Scientist: The site on this Pseudomonas mobilization protein mixes greasy helical surfaces with charged side chains. How does a binder cover the hydrocarbon without burying a charge that has no partner? We begin with a helical minibinder of 90 residues.

Target sequence: MNAPHRSEAIRLAQERISELEKEISCLRQAEQSDRELEFTGKLFRLMKKFKLEPGEVIDLLVTRGDLDRRLFGCETTYKLKHILGLRQLEAERKGRRP

Starting binder: SSLELILFAILFIAALFRLAEEGVPGAEEALEEAMEAFDEDAPDIIKEAKGKDPKELEKVKEIAESALKSIEGSPRGAEFTKRVLSILNS

Predicted structure:
């Protein structure tokens, strides 16, 4: 009687599917991380051309009345400033090609 | 977070609209490059990020809408605003 063997084969196939789904998730995360790093690099390069710091971008908009400072706090500004610089430094330290 | 990167990109583009309006050399080209990069990369970044933190997405939308009001006065700014809000609301 081979019914027990088919049940075990189904279980093993389901386990393999689960492993593949996990692998796909990891690859998507890596792809997203690479996309964000590349996007950050594009923004950083443009900002260097104008010698603009992230805080100056926000200050320019606030001073002109284009952005209400009350909508976000200093923590958000700090995170934005650090995430751009940190991502660029990580790429350079890992030896990744621009 | 990924949505904070997107928010900063939107703010930077709004600033570039103002610099280009003032005639700052190179700002027009940089504005076009920034919008192209946003259109290319931001939809996938937002799609992945919006499922993780709906409250952060709403905060980002509110701030982005405030900044984008400043560029709606031109056809190009109005078109970019529509594209951004469509992506954020999709």
């Amino acid at each position: 009687m081979n019914a027990p063997h088919r049940s075990e084969a189904i279980r093993l196939a389901q386990e393999r599917i689960s492993e593949l789904e996990k692998e796909i998730s990891c690859l998507r995360q890596a792809e997203q991380s690479d996309r964000e790093l590349e996007f950050t690099g594009k923004l950083f390069r443009l900002m260097k051309k104008f010698k603009l710091e992230p805080g100056e971008v926000i200050d320019l908009l606030v001073t002109r009345g284009d952005l209400d400072r009350r909508l976000f706090g200093c923590e958000t500004t700090y995170k934005l400033k650090h995430i751009l610089g940190l991502r660029q430094l990580e790429a350079e330290r890992k030896g990744r090609r621009p | 977070s990924s949505l904070e990167l997107i928010l900063f990109a939107i703010l930077f583009i709004a600033a570039l609209f103002r610099l280009a309006e003032e005639g700052v050399p190179g700002a027009e080209e940089a504005l076009e490059e920034a919008m192209e990069a946003f259109d290319e990369d931001a939809p996938d970044i937002i799609k992945e990020a919006k499922g993780k933190d709906p409250k952060e997405l709403e905060k980002v939308k509110e701030i982005a809408e405030s900044a984008l009001k400043s560029i709606e006065g031109s056809p190009r700014g109005a078109e970019f605003t529509k594209r951004v809000l469509s992506i954020l609301n999709s």

Colleague: Its first helix lays F8, L11 and F12 against hydrophobic target residues, the second faces target R35, F39 and K42, and the third reaches target L71 and F72. All structures and outcomes here are computed, with no experiment behind them. Each design is compared with the template, the best binder so far.

Scientist: What does L11->V + D41->I + I45->N do to the strength of the complex?

Colleague: It is predicted to weaken it. The shorter V11 keeps target L61 but loses L67. I41 trades a salt bridge with target K42 for packing on R35, E36 and F39, while N45 gives up that same packing for hydrogen bonds to Q32 and E36. No substitution can be blamed alone.

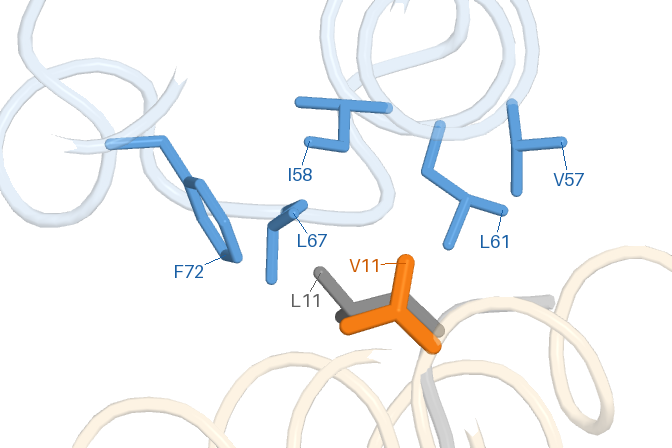
L11->V near target L61 and L67, with the old side chain gray, the new one orange and target residues blue. Here and below, any dashes link polar atoms that lie close in one sampled model; some don't hold up in repeat predictions, and the text doesn't count them.

Scientist: Does F8->S + P25->Y + E48->T hurt binding?

Colleague: Yes, predicted binding falls sharply. F8 nestles among target M47, P54, V57, L80 and L84, whereas serine reaches only L84. Y25, like the proline, just grazes target F50, and T48 adds a hydrogen bond to Q32. The emptied hydrophobic pocket is the likeliest cause.

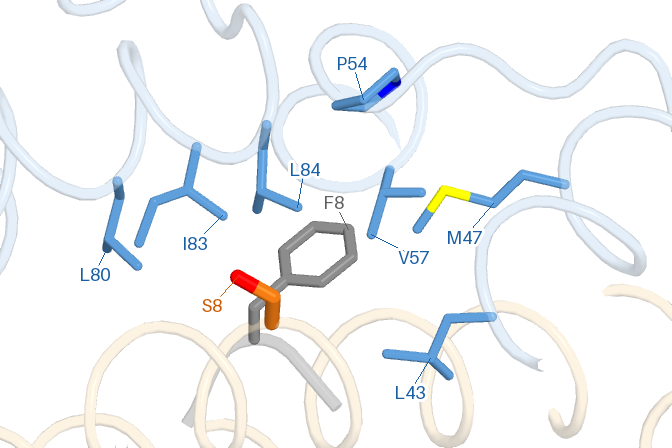
F8->S among target M47, P54, V57, L80 and L84.

Scientist: Is the effect of E40->Q + I63->T on affinity positive, negative, or null?

Colleague: Negative, in the prediction. Q40 reduces a salt bridge with target K42 to a hydrogen bond. I63 rests on target L71 and F72, but the smaller, polar threonine leaves L71 and hardly meets F72, which may be the greater cost.

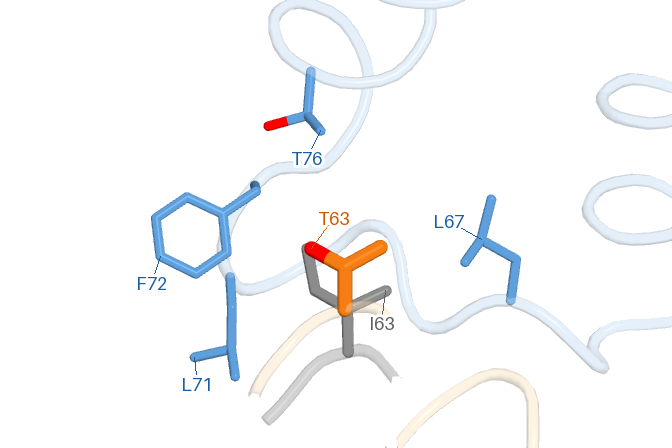
I63->T beside target L67, L71 and F72.

Scientist: What does E40->Y + I45->L do to the complex's strength?

Colleague: Nothing notable is predicted. L45 covers target R35, E36 and F39 as isoleucine does. Y40 gives up the salt bridge to target K42, so that pairing looks dispensable, perhaps because water competes for it.

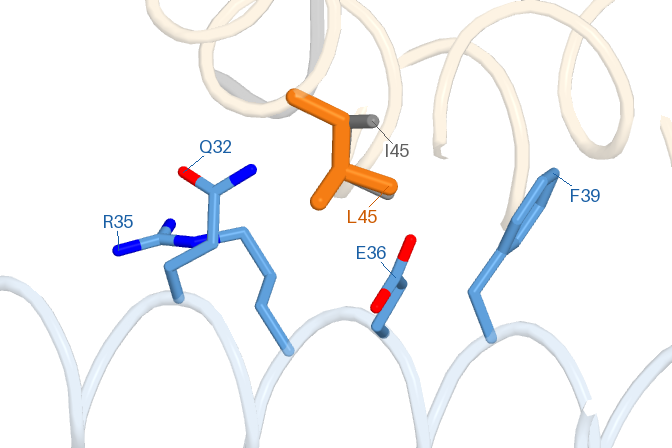
I45->L facing target R35, E36 and F39.

Scientist: Does E4->S + A14->Y hurt binding?

Colleague: Yes, badly, according to the model. Serine loses the glutamate's packing on target K79. Y14 adds contact with target L61 and a hydrogen bond to D66, while binder S70 loses D66. These contacts don't readily explain so large a drop.

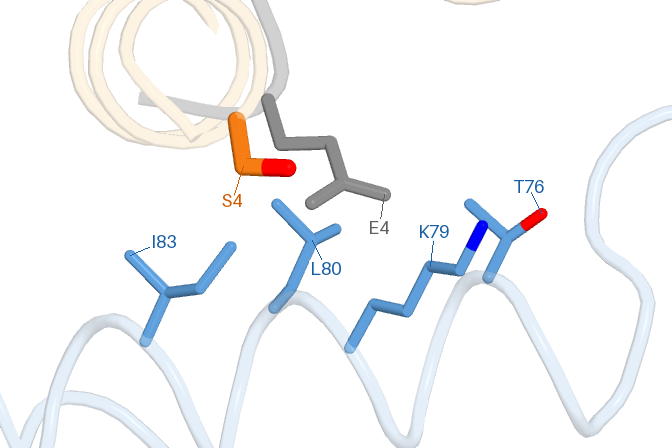
E4->S near target K79, L80 and I83.

Scientist: Is F8->Y + A37->W + D44->L positive, negative, or null for affinity?

Colleague: The prediction is strongly negative. Y8 stays in the pocket but loses target L80 and brings a hydroxyl into greasy surroundings. W37 shifts from target F39 toward L46, and L44 cannot keep the salt bridge with R35. Any of these could contribute.

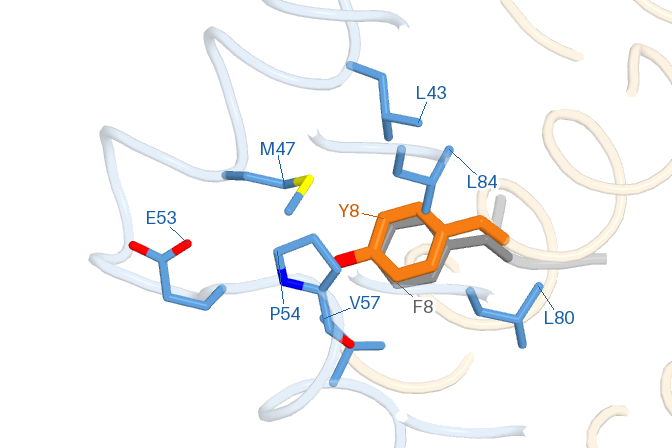
F8->Y among target L43, M47, V57, L80 and L84.

Scientist: What does A14->L + L16->I + A67->S do to binding strength?

Colleague: Predicted strength hardly moves. L14 settles on target L61, I16 loses a faint touch on F50, and S67 remains only just within reach of target D66 and L67. These positions seem to tolerate modest changes.

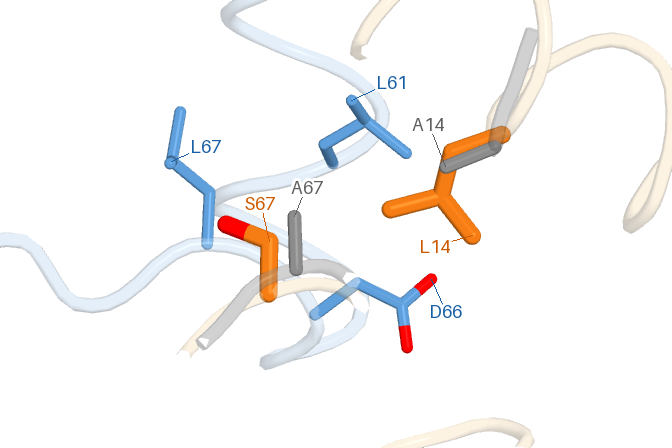
A67->S and A14->L near target L61, D66 and L67.

Scientist: Does F8->W + R18->F hurt binding?

Colleague: Yes, it hurts predicted binding. W8 keeps the same pocket neighbors, though its larger ring may fit less comfortably. F18 removes a like-charge approach to target R64 and reaches L60 and L61, but sacrifices the salt bridge with D66. More hydrophobic contact is no guarantee of a gain.

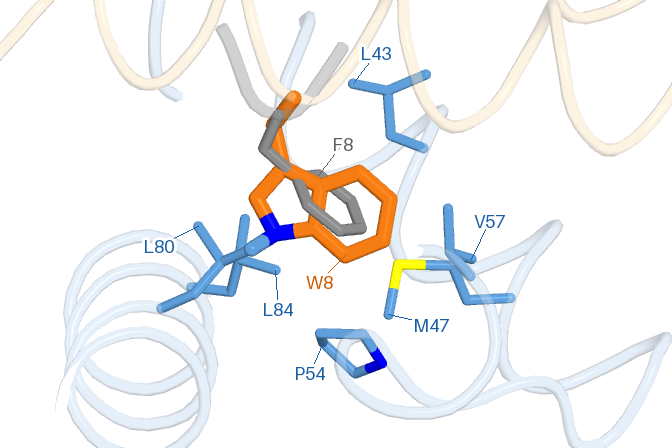
F8->W among target M47, P54, V57, L80 and L84.

Scientist: Is the effect of L16->I + D41->P + I63->V positive, negative, or null?

Colleague: Strongly negative, as modelled. I16 already appears in a neutral design, and V63 still meets target L71 and F72. P41 loses the bridge to target K42, and nearby binder I45 and E48 lose packing. I suspect the proline, which lacks a backbone NH and may distort the second helix.

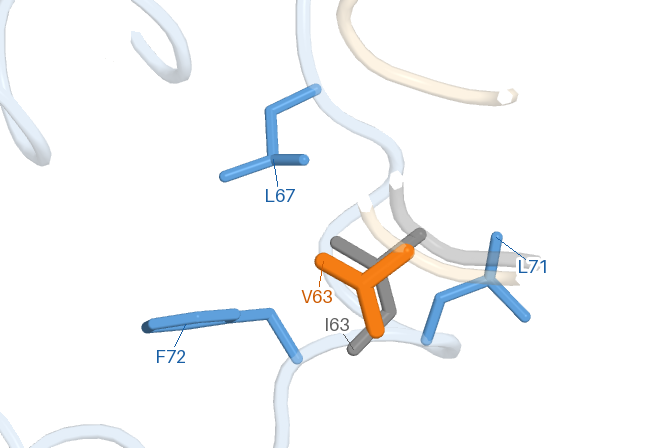
I63->V beside target L67, L71 and F72.

Scientist: What does F12->N + I45->Q + S70->K do to the complex?

Colleague: It is predicted to weaken it greatly, leaving no reliable bound arrangement from which to read new contacts. In the template, F12 lies on target L43, L46, M47 and L52, I45 on R35, E36 and F39, and S70 on D66. Making the hydrophobic positions polar plausibly undermines the interface.

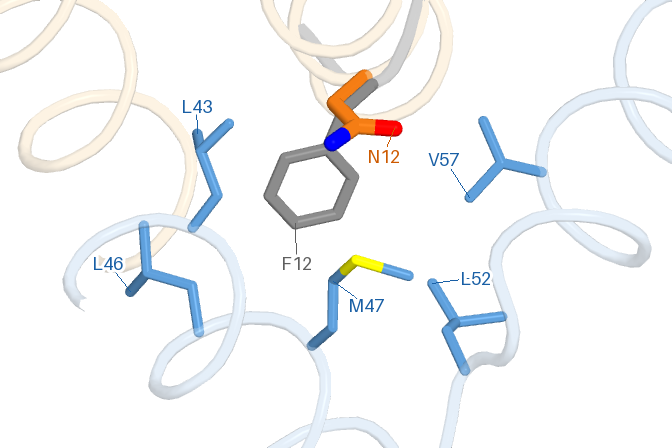
F12->N laid onto the template's pose, near target L43, L46, M47 and L52.

Scientist: Does F12->W + E33->K + A67->Q hurt binding?

Colleague: Yes, the predicted loss is large. W12 leaves target L43 and reaches F50 and V57, K33 puts a positive charge near target K49, and Q67 meets target L67. Binder L11, E62 and S70 lose contacts too. Extra bulk, repulsion or both may unsettle the fit.

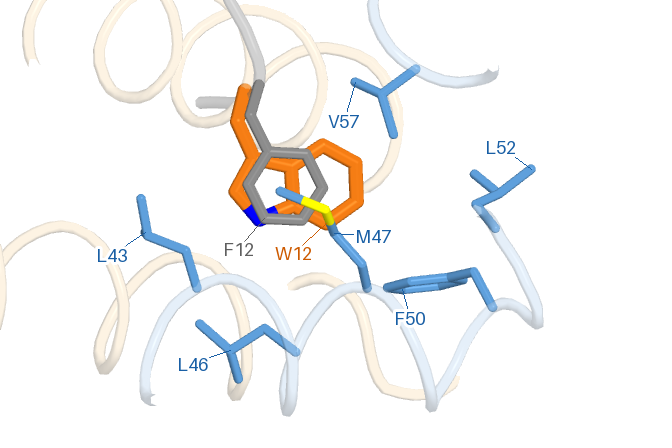
F12->W among target L43, L46, M47, F50 and V57.

Scientist: Is D41->V + S66->Q + A67->V positive, negative, or null for affinity?

Colleague: Positive in the prediction, so this becomes the template. V41 drops the bridge to target K42 and packs on E36 and F39. Where serine only skims the target, Q66 lies along L67, D68 and L71 and hydrogen-bonds to the D68 backbone. V67 closes on target L67, which alanine scarcely reaches. Filling these gaps probably helps, though the credit can't be divided.

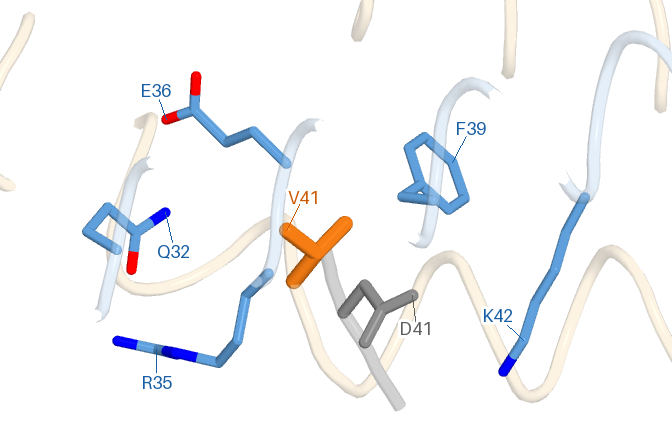
D41->V near target E36, F39 and K42.

Scientist: What does F8->D + V41->P + S70->A do to the strength of that complex?

Colleague: It weakens it severely in the model, and the binder has no trustworthy placement. Aspartate would put a charge in the greasy F8 pocket, proline again interrupts the second helix, and alanine cannot keep S70's hydrogen bond to target D66. The first two seem the likelier causes.

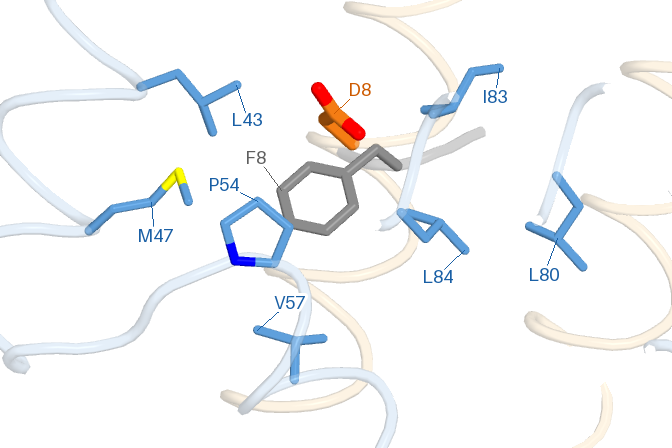
F8->D near target M47, P54, V57 and L84.

Scientist: Does E4->H + L19->F + K59->F hurt binding?

Colleague: No, predicted binding is essentially unchanged, and the template stays. H4 keeps target K79 and L80 but loses I83. F19 extends beyond target F50 to L52 and L60, while F59 replaces a hydrogen bond to target T76 with packing. Gains and losses may cancel.

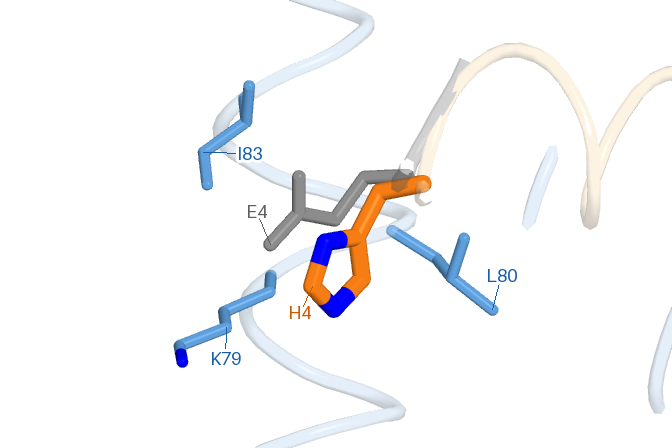
E4->H beside target K79, L80 and I83.

Scientist: Is the effect of L11->P + E62->W positive, negative, or null?

Colleague: The predicted effect is strongly negative. P11 keeps target F72 but loses L61, and W62 sits on target L71 as glutamate does. Binder S2, E4 and A9 also lose contacts, which suggests that proline disturbs the helix carrying F8 and F12.

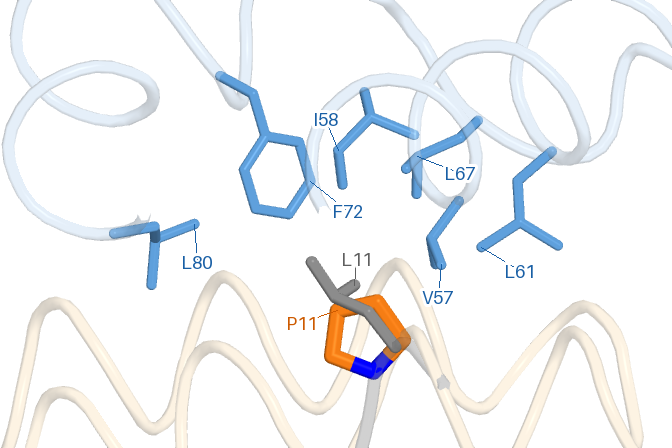
L11->P near target L61, L67 and F72.

Scientist: What does A9->G + L85->M do to binding strength?

Colleague: Nothing notable, by the prediction. Without its methyl group, G9 only brushes target F39 and L43, so that packing seems to count for little. Position 85, on the binder's fourth helix, has no lasting target contact as either residue.

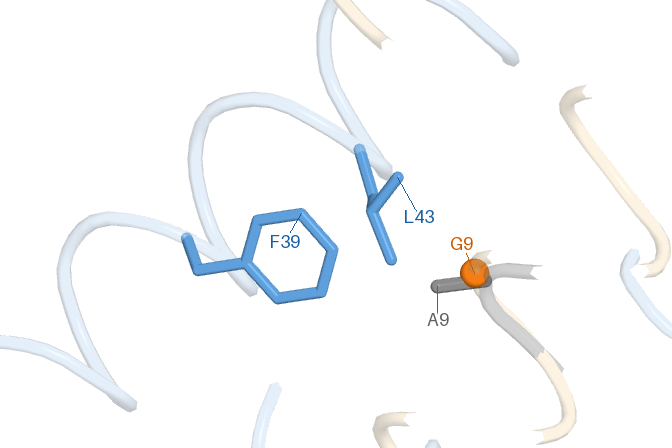
A9->G beside target F39 and L43.

Scientist: Does E4->H + L19->F hurt binding?

Colleague: No, it is predicted to help, and it becomes the template. H4 keeps only target K79, while F19 again spreads across F50, L52 and L60. That wider hydrophobic cover is the likelier benefit, though neither substitution is tested alone. The pair is neutral when joined by K59->F, so that substitution appears to cancel the gain, perhaps by removing the hydrogen bond to target T76.

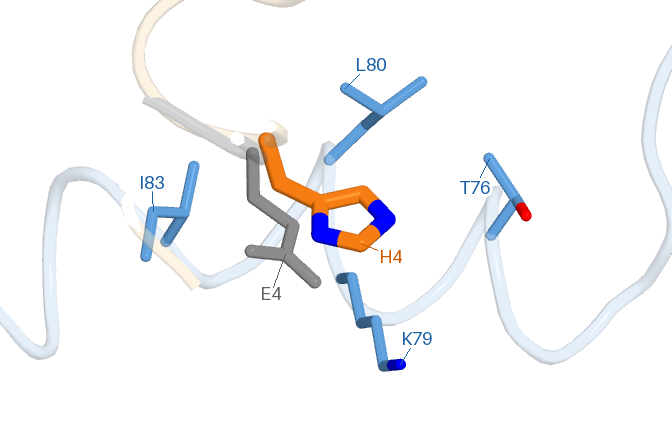
E4->H near target T76, K79, L80 and I83.

Scientist: Which design is best overall?

Colleague: This one, carrying E4->H + L19->F + D41->V + S66->Q + A67->V. It is predicted to bind far better than the start, with a confidently modelled interface.

Final binder: SSLHLILFAILFIAALFRFAEEGVPGAEEALEEAMEAFDEVAPDIIKEAKGKDPKELEKVKEIAEQVLKSIEGSPRGAEFTKRVLSILNS

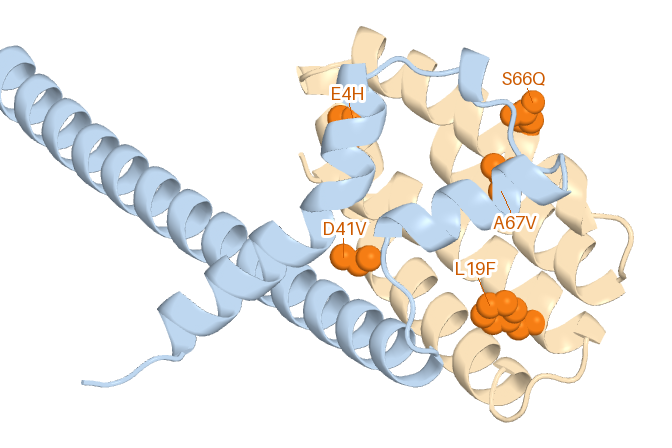
The final complex, with the target pale blue, the binder pale orange and side chains that differ from the start as orange spheres.

Scientist: So what does this target want from a binder?

Colleague: The predictions favor a hydrophobic face on the first helix: F8 among target M47, P54, V57 and L84, F12 on L43, L46 and M47, L11 on L61 and L67, and F19 across F50, L52 and L60. Every design replacing F8 or F12 fares worse, even with another aromatic, although other substitutions always come along.

On the binder's second helix, they favor valine at 41 and isoleucine or leucine at 45, near target E36 and F39. On the third, they favor I63 against target F72, with Q66 and V67 along the loop around target L67. The best design keeps salt bridges from binder R18, E22, E33 and D44 to target D66, R64, R45 and R35 respectively, while those to target K42 appear expendable.

The predictions argue against proline within the contact helices, small or polar replacements at the hydrophobic anchors, and probably a positive charge beside target K49 or phenylalanine in place of binder K59.